# Side-chain edits in a nanobody directed at a flavoprotein oxidoreductase

A tryptophan, set in a loop among glycines and alanines, is the most distinctive residue of the site examined here. The target was a flavoprotein oxidoreductase from Alphaproteobacteria, possibly a single domain of it, and the binder was a nanobody.

Target sequence: MPWISETANASPERPPGPSAGHGICEAEFKAAMRQVAYSVAVVTCHHDGARDGLAATSICPVSAHPPVLLVCVNGEASALPLILDGGAFAVNYLTEDQHPVARAFSSAETDSDTRFGEGAWAGLETGAPVLAGALASFDCRLENSITYGSHRLLFGRVVATTLLGDSGLLYRDRQFRRLAPAK

Starting nanobody: QVQLVESGGGLVQAGDSLRVSCAGSGFTGSVQLMGWFRQAPGKEREFVASIDSDGRINYADSVRGRFTISRDNAESMMYLQMNSLKPEDTAVYYCAALILRSRTSGFKTAYFYWGQGTQVTVSS

Predicted structure:
């Protein structure tokens, strides 16, 4: 799952960063980031009968009181207008066996209906599609958003969850990974 | 106690049809989705078909046009009509449900349940 390479599919009109003589360049940044393992999720949305989503690793908890998640989304992602207009999204953390779902939401080549054909989806509170059998899902109302450079930071107030309690899907060094068994 | 019980599995020839059923009981919340998954020997469990509370139906690409999911809300039954069966459809077929419950704190949690499965075998 190439989260970073999703942005690498962006237009070549974006200029490269500064040269190596004055700080870290994009290539050095990406090389270092590839060493970190990430939990894999699909962020989904629904508005006016349409649904969409994207595979994502740039997700973190902001606080428990109130329960808020932060999701960083590329400003050119097709799902972003639906999230902003619908005021809601779901974060679906995937199990190891759900790597086909991750793959479907990482490809710009597949339409929305084909992407959602890799799993069973239903709304909870907001109508954002929640993946049945996910590791954990968080149904969020969009509380705030901030534009930062090429990305939109989405703050979601969690209003419903799912719990399954299985092994999570990870992404590291451009490959899907699984957790080793606990000792 | 939520229970999902599959029935109707069996041995059939390629090209045949078969109908599997799922009886649900003990639901303690809002059923957000019911669906079918399958697992062939040595393979991961995969999605087959689902129907949500709004009646939206999804099919895996491998079964689209051959399988039809339906539901009888009055009887808490779900069905999978499988036509034009192929040997690669051989698997244990599992019924599943996503049920949303209100918690005391006011938060809602959805729970995902599996049945025990029914064997479908398609010989060439």
């Amino acid at each position: 799952m190439p989260w970073i390479s999703e942005t690498a599919n962006a237009s070549p009109e974006r200029p490269p960063g500064p040269s190596a003589g004055h700080g870290i360049c994009e290539a050095e940044f990406k090389a270092a980031m590839r060493q970190v393992a990430y939990s894999v999720a699909v962020v989904t949305c629904h508005h006016d009968g349409a649904r969409d989503g994207l595979a994502a690793t740039s997700i973190c908890p902001v606080s428990a009181h109130p329960p808020v998640l932060l999701v960083c989304v590329n400003g050119e992602a097709s799902a972003l207008p639906l999230i902003l207009d619908g005021g809601a999204f779901a974060v679906n953390y995937l199990t190891e066996d759900q790597h086909p779902v991750a793959r479907a939401f990482s490809s710009a080549e597949t339409d929305s209906d084909t992407r959602f054909g890799e799993g069973a989806w239903a709304g909870l509170e907001t109508g954002a599609p929640v993946l049945a059998g996910a590791l954990a899902s968080f149904d969020c109302r969009l509380e705030n958003s901030i534009t930062y450079g090429s990305h939109r930071l989405l703050f979601g107030r969690v209003v419903a969850t799912t719990l399954l309690g299985d092994s999570g899907l990870l992404y590291r060094d451009r490959q899907f990974r699984r957790l080793a068994p606990a000792k | 106690q939520v229970q999902l019980v599959e029935s109707g599995g069996g041995l059939v020839q390629a090209g045949d049809s078969l109908r599997v059923s799922c009886a649900g009981s003990g639901f303690t919340g809002s059923v957000q989705l019911m669906g079918w998954f399958r697992q062939a020997p040595g393979k991961e469990r995969e999605f087959v078909a689902s129907i949500d509370s709004d009646g939206r139906i999804n099919y895996a690409d491998s079964v689209r046009g051959r399988f039809t999911i339906s539901r009888d809300n009055a009887e808490s039954m779900m069905y999978l009509q499988m036509n034009s069966l192929k040997p690669e459809d051989t698997a244990v077929y599992y019924c599943a449900a996503l049920i949303l419950r209100s918690r005391t704190s006011g938060f809602k949690t959805a729970y995902f349940y599996w049945g025990q499965g029914t064997q479908v075998t398609v010989s060439s």

Every structure and effect reported here was predicted by computation, and none was measured. Numbering is sequential along each chain and follows no antibody convention. Each variant was compared with the parent, the best design up to that point.

## 1. L100->I and F112->N

The predicted effect of L100->I with F112->N was to weaken binding greatly. In the parent, these CDR3 residues lay against target L124 and target A132 and G133, respectively. The variant could not be placed reliably. Reshaping one nonpolar contact while making the other polar may have removed too much support.

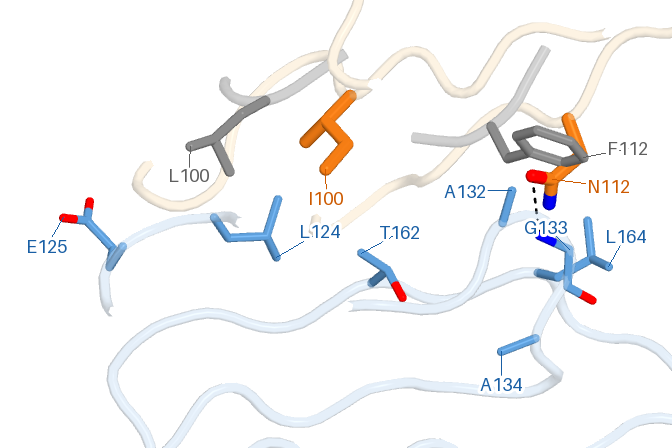
L100->I and F112->N near target L124, A132 and G133, with old side chains in gray, new ones in orange and target residues in blue. In every panel, a dashed line is a polar contact in that particular model; the text follows the consensus of the predictions, so the two can differ.

## 2. N58->F

Under N58->F, predicted binding was worse. The CDR2 asparagine had only grazed target R51, F116, G119 and W121. Phenylalanine settled against R51, but binder F47 lost target G117 and E118, and binder S50 lost target A120. The ring apparently gained its contact at its neighbours' expense.

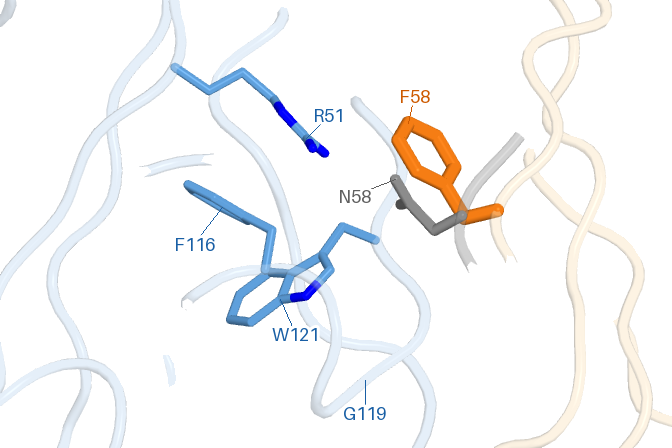
N58->F with target R51, F116, G119 and W121.

## 3. L33->I, L100->Q, T109->W and F112->I

Together, L33->I, L100->Q, T109->W and F112->I lowered predicted affinity sharply. L33 in CDR1 had covered target A120, W121 and A122, while the three CDR3 residues had met target L124, L163, A132 and G133. No dependable binding arrangement emerged, and with so much nonpolar packing altered, no single edit could be blamed.

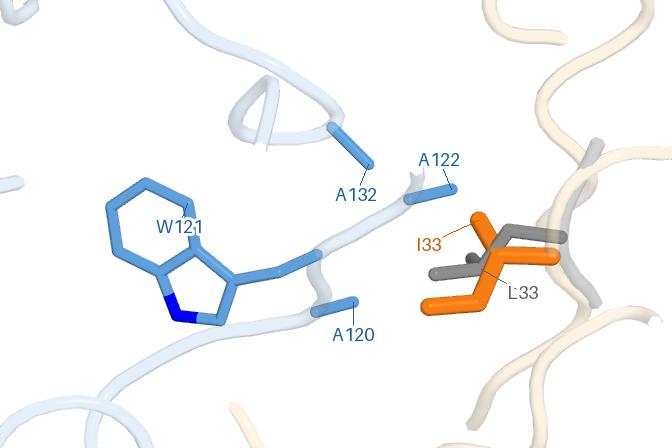
L33->I with target A120, W121, A122 and A132.

## 4. T109->L

The binder with T109->L was expected to bind about as avidly as the parent, which was kept. Threonine had rested on target L163, whereas leucine only brushed target T161. Framework E44 also gained a salt bridge to target R178. The L163 contact seemed dispensable, or its loss was offset.

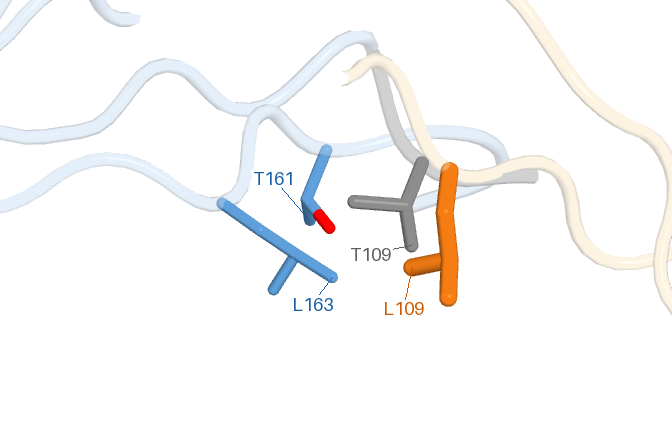
T109->L with target T161 and L163.

## 5. S50->P

The S50->P variant was predicted to associate less readily than the parent. Both residues met target A120 from CDR2, but with proline the binder shifted and its F47 lost target G117 and E118. Proline constrains the backbone and lacks an amide hydrogen, which may have disturbed a close fit.

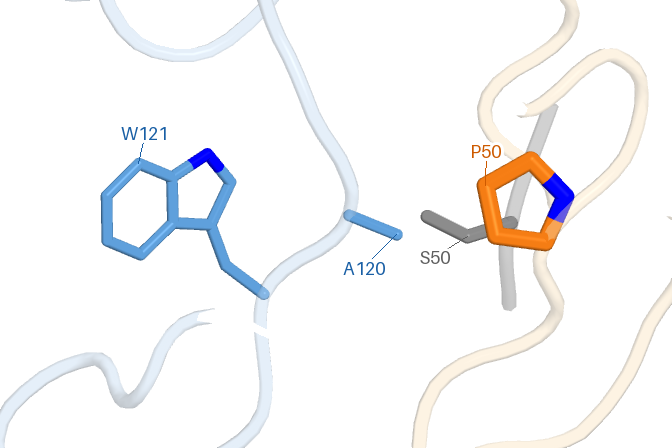
S50->P with target A120 and W121.

## 6. Q32->R

Set against the parent, the Q32->R variant was judged better in predicted binding. The CDR1 glutamine had merely skimmed target A122, G123 and L124. Arginine hydrogen-bonded to the G123 backbone and lay along L124, while binder Y111 gained contact with target L163. A long side chain with a donor tip seemed well suited to this loop, and the variant became the parent.

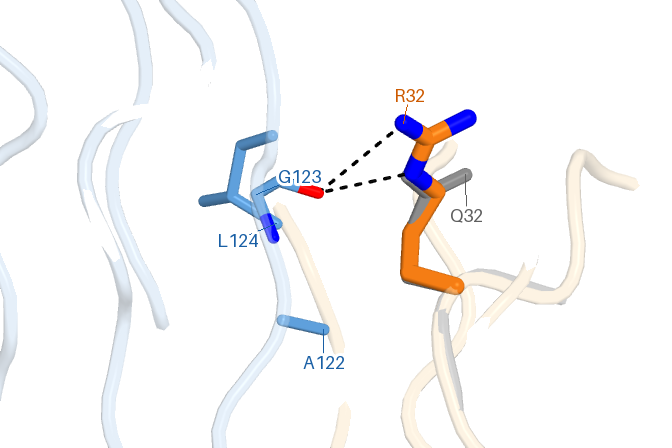
Q32->R with target A122, G123 and L124.

## 7. I99->V

The edit I99->V left predicted binding essentially as it was. Neither residue at this CDR3 position made lasting contact with the target, so removing one carbon probably mattered little. The edit was not kept.

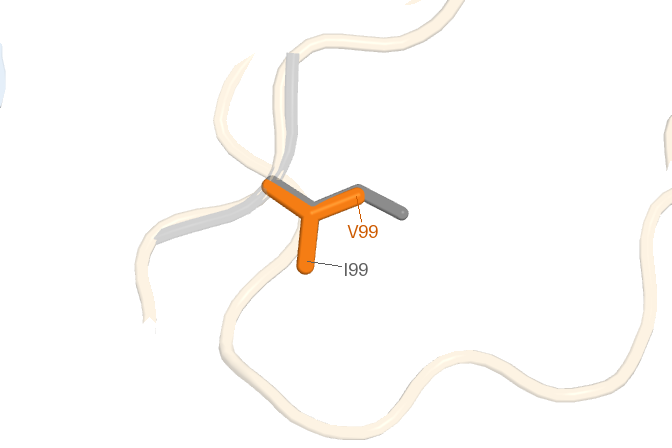
I99->V, with no target residue close enough to be drawn.

## 8. R56->L and T109->V

Under R56->L and T109->V, predicted binding was largely unaffected. R56 in CDR2 had hydrogen-bonded to the backbone of target G49 but also pressed against the like-charged target R51. Leucine scarcely reached R51, so the lost bond and the relieved repulsion may have cancelled. V109 traded target L163 for a glancing contact with T161. The parent was retained.

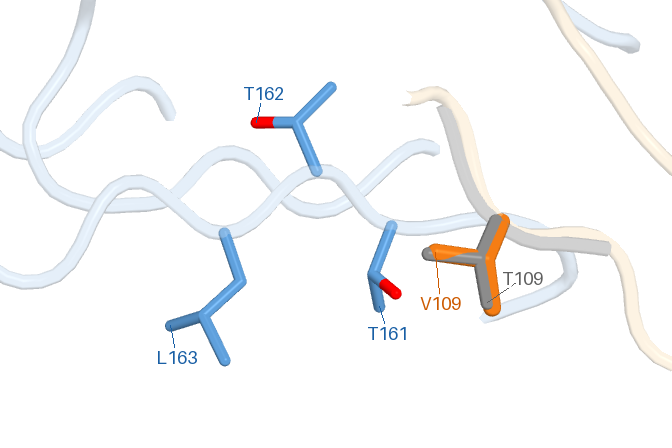
T109->V with target T161, T162 and L163.

## 9. R56->L, S102->T, F107->D and T109->V

The combination of R56->L, S102->T, F107->D and T109->V raised predicted affinity, and all four edits were carried forward. L56 and V109 behaved as in variant 8, which pointed to the two added CDR3 edits, alone or in concert with the others.

The contacts did not explain the gain. Position 102 had no stable partner before or after, and D107 gave up the phenylalanine's contact with target T161. Binder K108 gained target A160, but binder D52 lost target A122, and target L163 lost both its backbone bond to binder A110 and its contact with binder Y111.

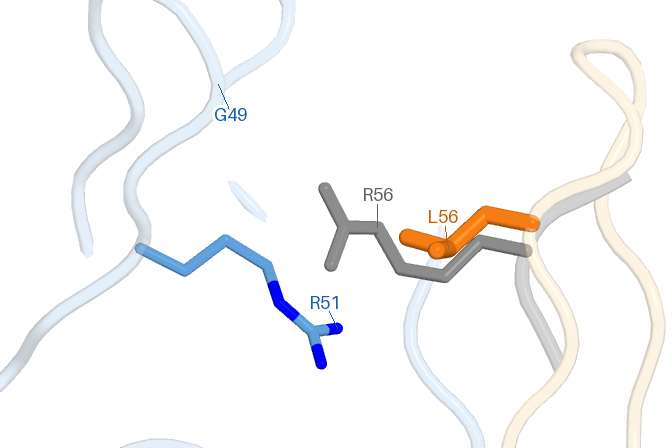
R56->L with target G49 and R51.

## 10. T104->P and F112->L

The binder with T104->P and F112->L was expected to bind more avidly than the parent, and replaced it. Position 104 stayed clear of the target, while L112 kept the phenylalanine's contact with target A132 but not G133. Proline may have stiffened CDR3, or leucine may have fitted better, but the two edits were not separated.

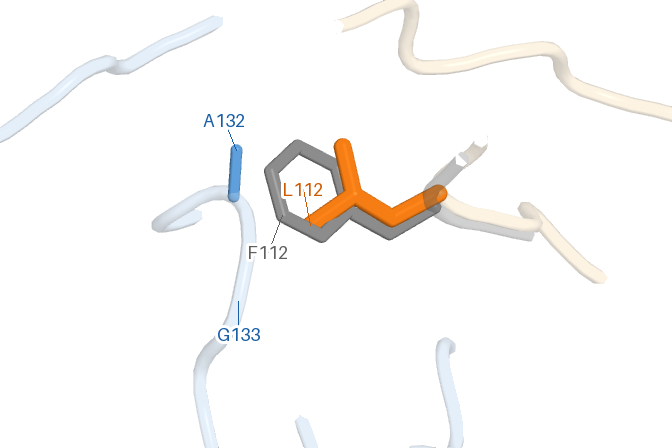
F112->L with target A132 and G133.

## 11. R32->K, L33->I, Y59->K and L100->N

The variant carrying R32->K, L33->I, Y59->K and L100->N was predicted to associate far less readily, and its position on the target was uncertain. Binder R32, L33 and L100 had together held the target loop from A120 to L124, while Y59 in CDR2 had grazed target G117. As in variant 3, both leucines were replaced, suggesting that their packing mattered.

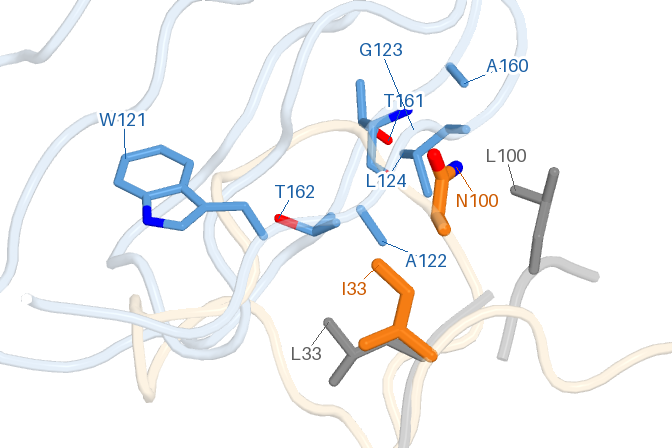
L33->I and L100->N, laid onto the parent's pose, with target W121, A122, G123 and L124.

## 12. S50->F

The S50->F variant was judged worse than the parent in predicted binding. Phenylalanine still met target A120, but binder N58 lost the hydrogen bonds it had by then formed to the backbone of target F116 and G119. Like proline, the ring seemed to disrupt neighbouring contacts that the small serine allowed.

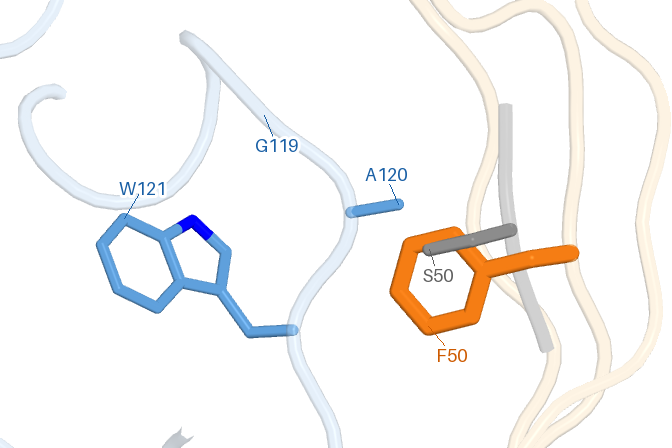
S50->F with target G119, A120 and W121.

## 13. R32->K

On its own, R32->K left predicted binding about the same. Lysine still lay along target L124 and bonded to that residue's backbone instead of G123, while binder L100 gained target E125. Either long, basic side chain apparently served, so this edit was unlikely to explain variant 11 alone. The parent kept its arginine.

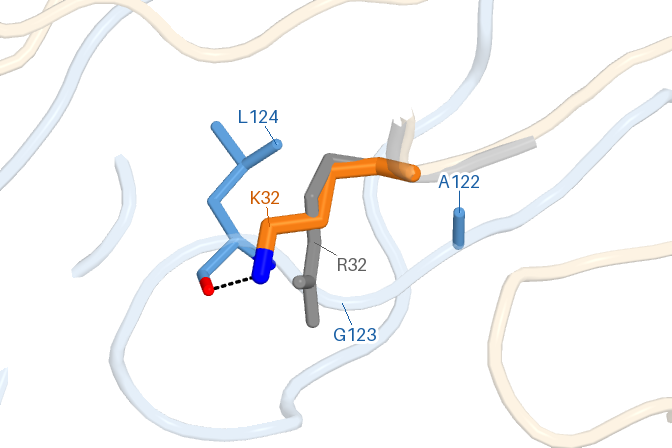
R32->K with target A122, G123 and L124.

## 14. L33->N, K108->R, V109->T and L112->F

Under L33->N, K108->R, V109->T and L112->F, predicted binding was much worse. K108 in CDR3 had formed a salt bridge with target E125 and a backbone hydrogen bond with target T161. None of the four new residues held a stable contact, and binder N58 lost its bond to target F116. Since T109 and F112 had been present in earlier parents, suspicion fell mainly on the polar N33 and the bulkier R108.

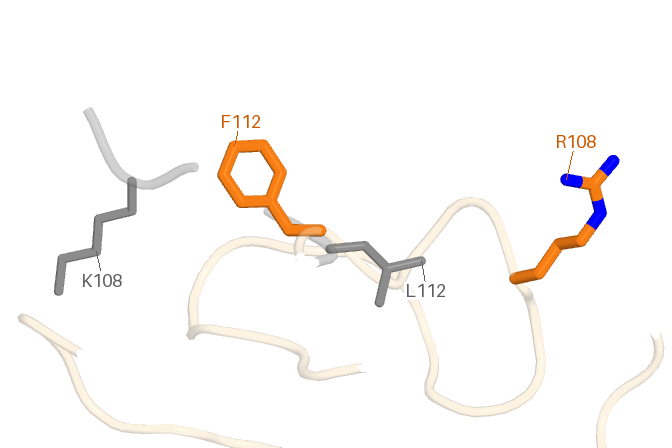
K108->R and L112->F, with the parent laid onto the new pose and no target residue close enough to be drawn.

## 15. I57->K, I99->V, R101->S and V109->T

Together, I57->K, I99->V, R101->S and V109->T lowered predicted affinity steeply and left no reliable placement. I57 in CDR2 and I99 and R101 in CDR3 had lacked lasting target contacts, and V109 had only brushed target T161. The contacts therefore offered no explanation, although the edits may have altered the binder's own loop shapes.

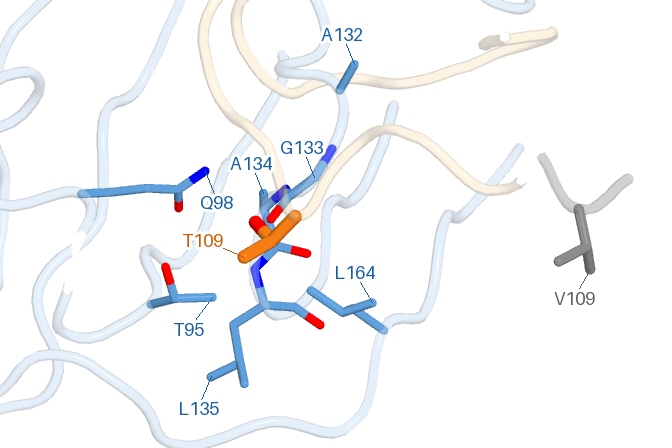
V109->T, laid onto the parent's pose, with target T95, Q98, A132, G133 and L164.

## 16. R32->Y and Y59->F

The binder with R32->Y and Y59->F was expected to bind far less avidly than the parent. Y32 lay against target G123 and L124 without the backbone hydrogen bond, while F59 grazed target G117 as tyrosine had. Binder N58 lost both backbone bonds, and binder L100 lost target L124. The ring at 32 may have displaced L100, but a role for the lost hydroxyl at 59 could not be excluded.

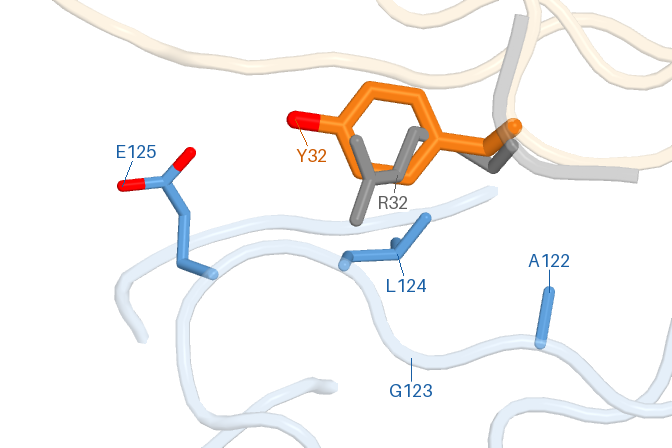
R32->Y with target A122, G123, L124 and E125.

## 17. S50->L, L56->Y, N58->L and Y59->E

With the CDR2 edits S50->L, L56->Y, N58->L and Y59->E, the binder was predicted to associate far less readily. L50 still met target A120, Y56 only skimmed target R51 as leucine had, and E59 lost the faint contact with target G117. L58, lacking asparagine's side-chain amide, could not bond to the backbone of target F116 and G119. The loss was consistent with variants 2 and 12, though no edit was isolated.

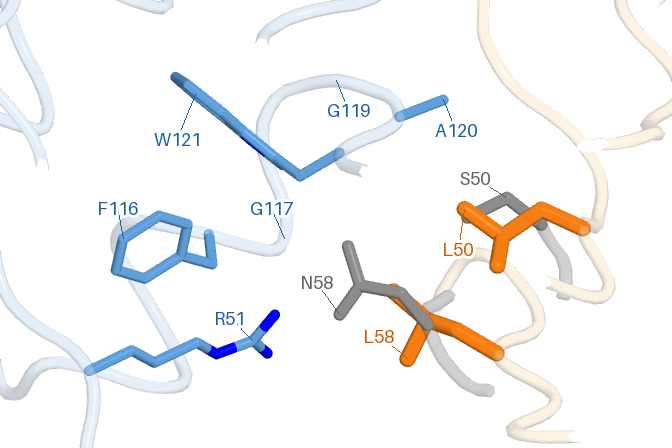
N58->L and S50->L with target R51, F116, G119, A120 and W121.

## 18. K108->L and V109->N

The variant with K108->L and V109->N was judged much worse in predicted binding and could not be positioned with confidence. K108 had engaged target E125, A160 and T161, whereas V109 had scarcely reached T161. Leucine cannot form the salt bridge, making it the likelier cause, although asparagine may have contributed.

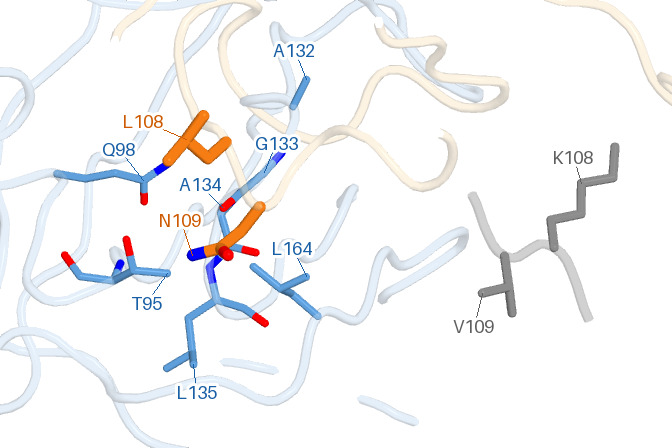
K108->L and V109->N, laid onto the parent's pose, with target T95, Q98, A132, G133 and L164.

## The resulting design and the requirements of the site

The best design was variant 10, which carried Q32->R, R56->L, S102->T, T104->P, F107->D, T109->V and F112->L. Its interface was modelled with confidence, and its predicted binding was far better than that of the starting nanobody.

Final nanobody: QVQLVESGGGLVQAGDSLRVSCAGSGFTGSVRLMGWFRQAPGKEREFVASIDSDGLINYADSVRGRFTISRDNAESMMYLQMNSLKPEDTAVYYCAALILRTRPSGDKVAYLYWGQGTQVTVSS

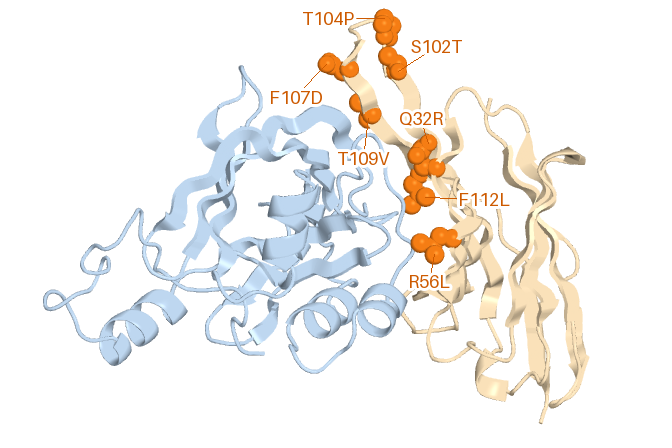
The final complex, with the target in pale blue, the binder in pale orange and side chains that differ from the start as orange spheres.

The predictions favored a close, largely nonpolar fit around the target's W121 loop. Binder L33 covered target A120 to A122, framework F37 and F47 converged on A120, and binder L100 and A110 met target L124. Hydrogen bonds to the target backbone complemented this packing: a long, basic residue at binder position 32 reached G123 or L124, and asparagine at 58 reached F116 and G119. In CDR3, K108 paired with target E125 and, with A110, made backbone bonds to target T161. Leucine or phenylalanine at 112 covered target A132, while position 109 accepted threonine, valine or leucine.

The predictions argued against replacing the small S50 with proline or a bulky residue, and against a large nonpolar residue at 58. They also favored leaving L33, L100 and K108 intact and avoiding tyrosine at 32, although those changes were seen only in combination with others.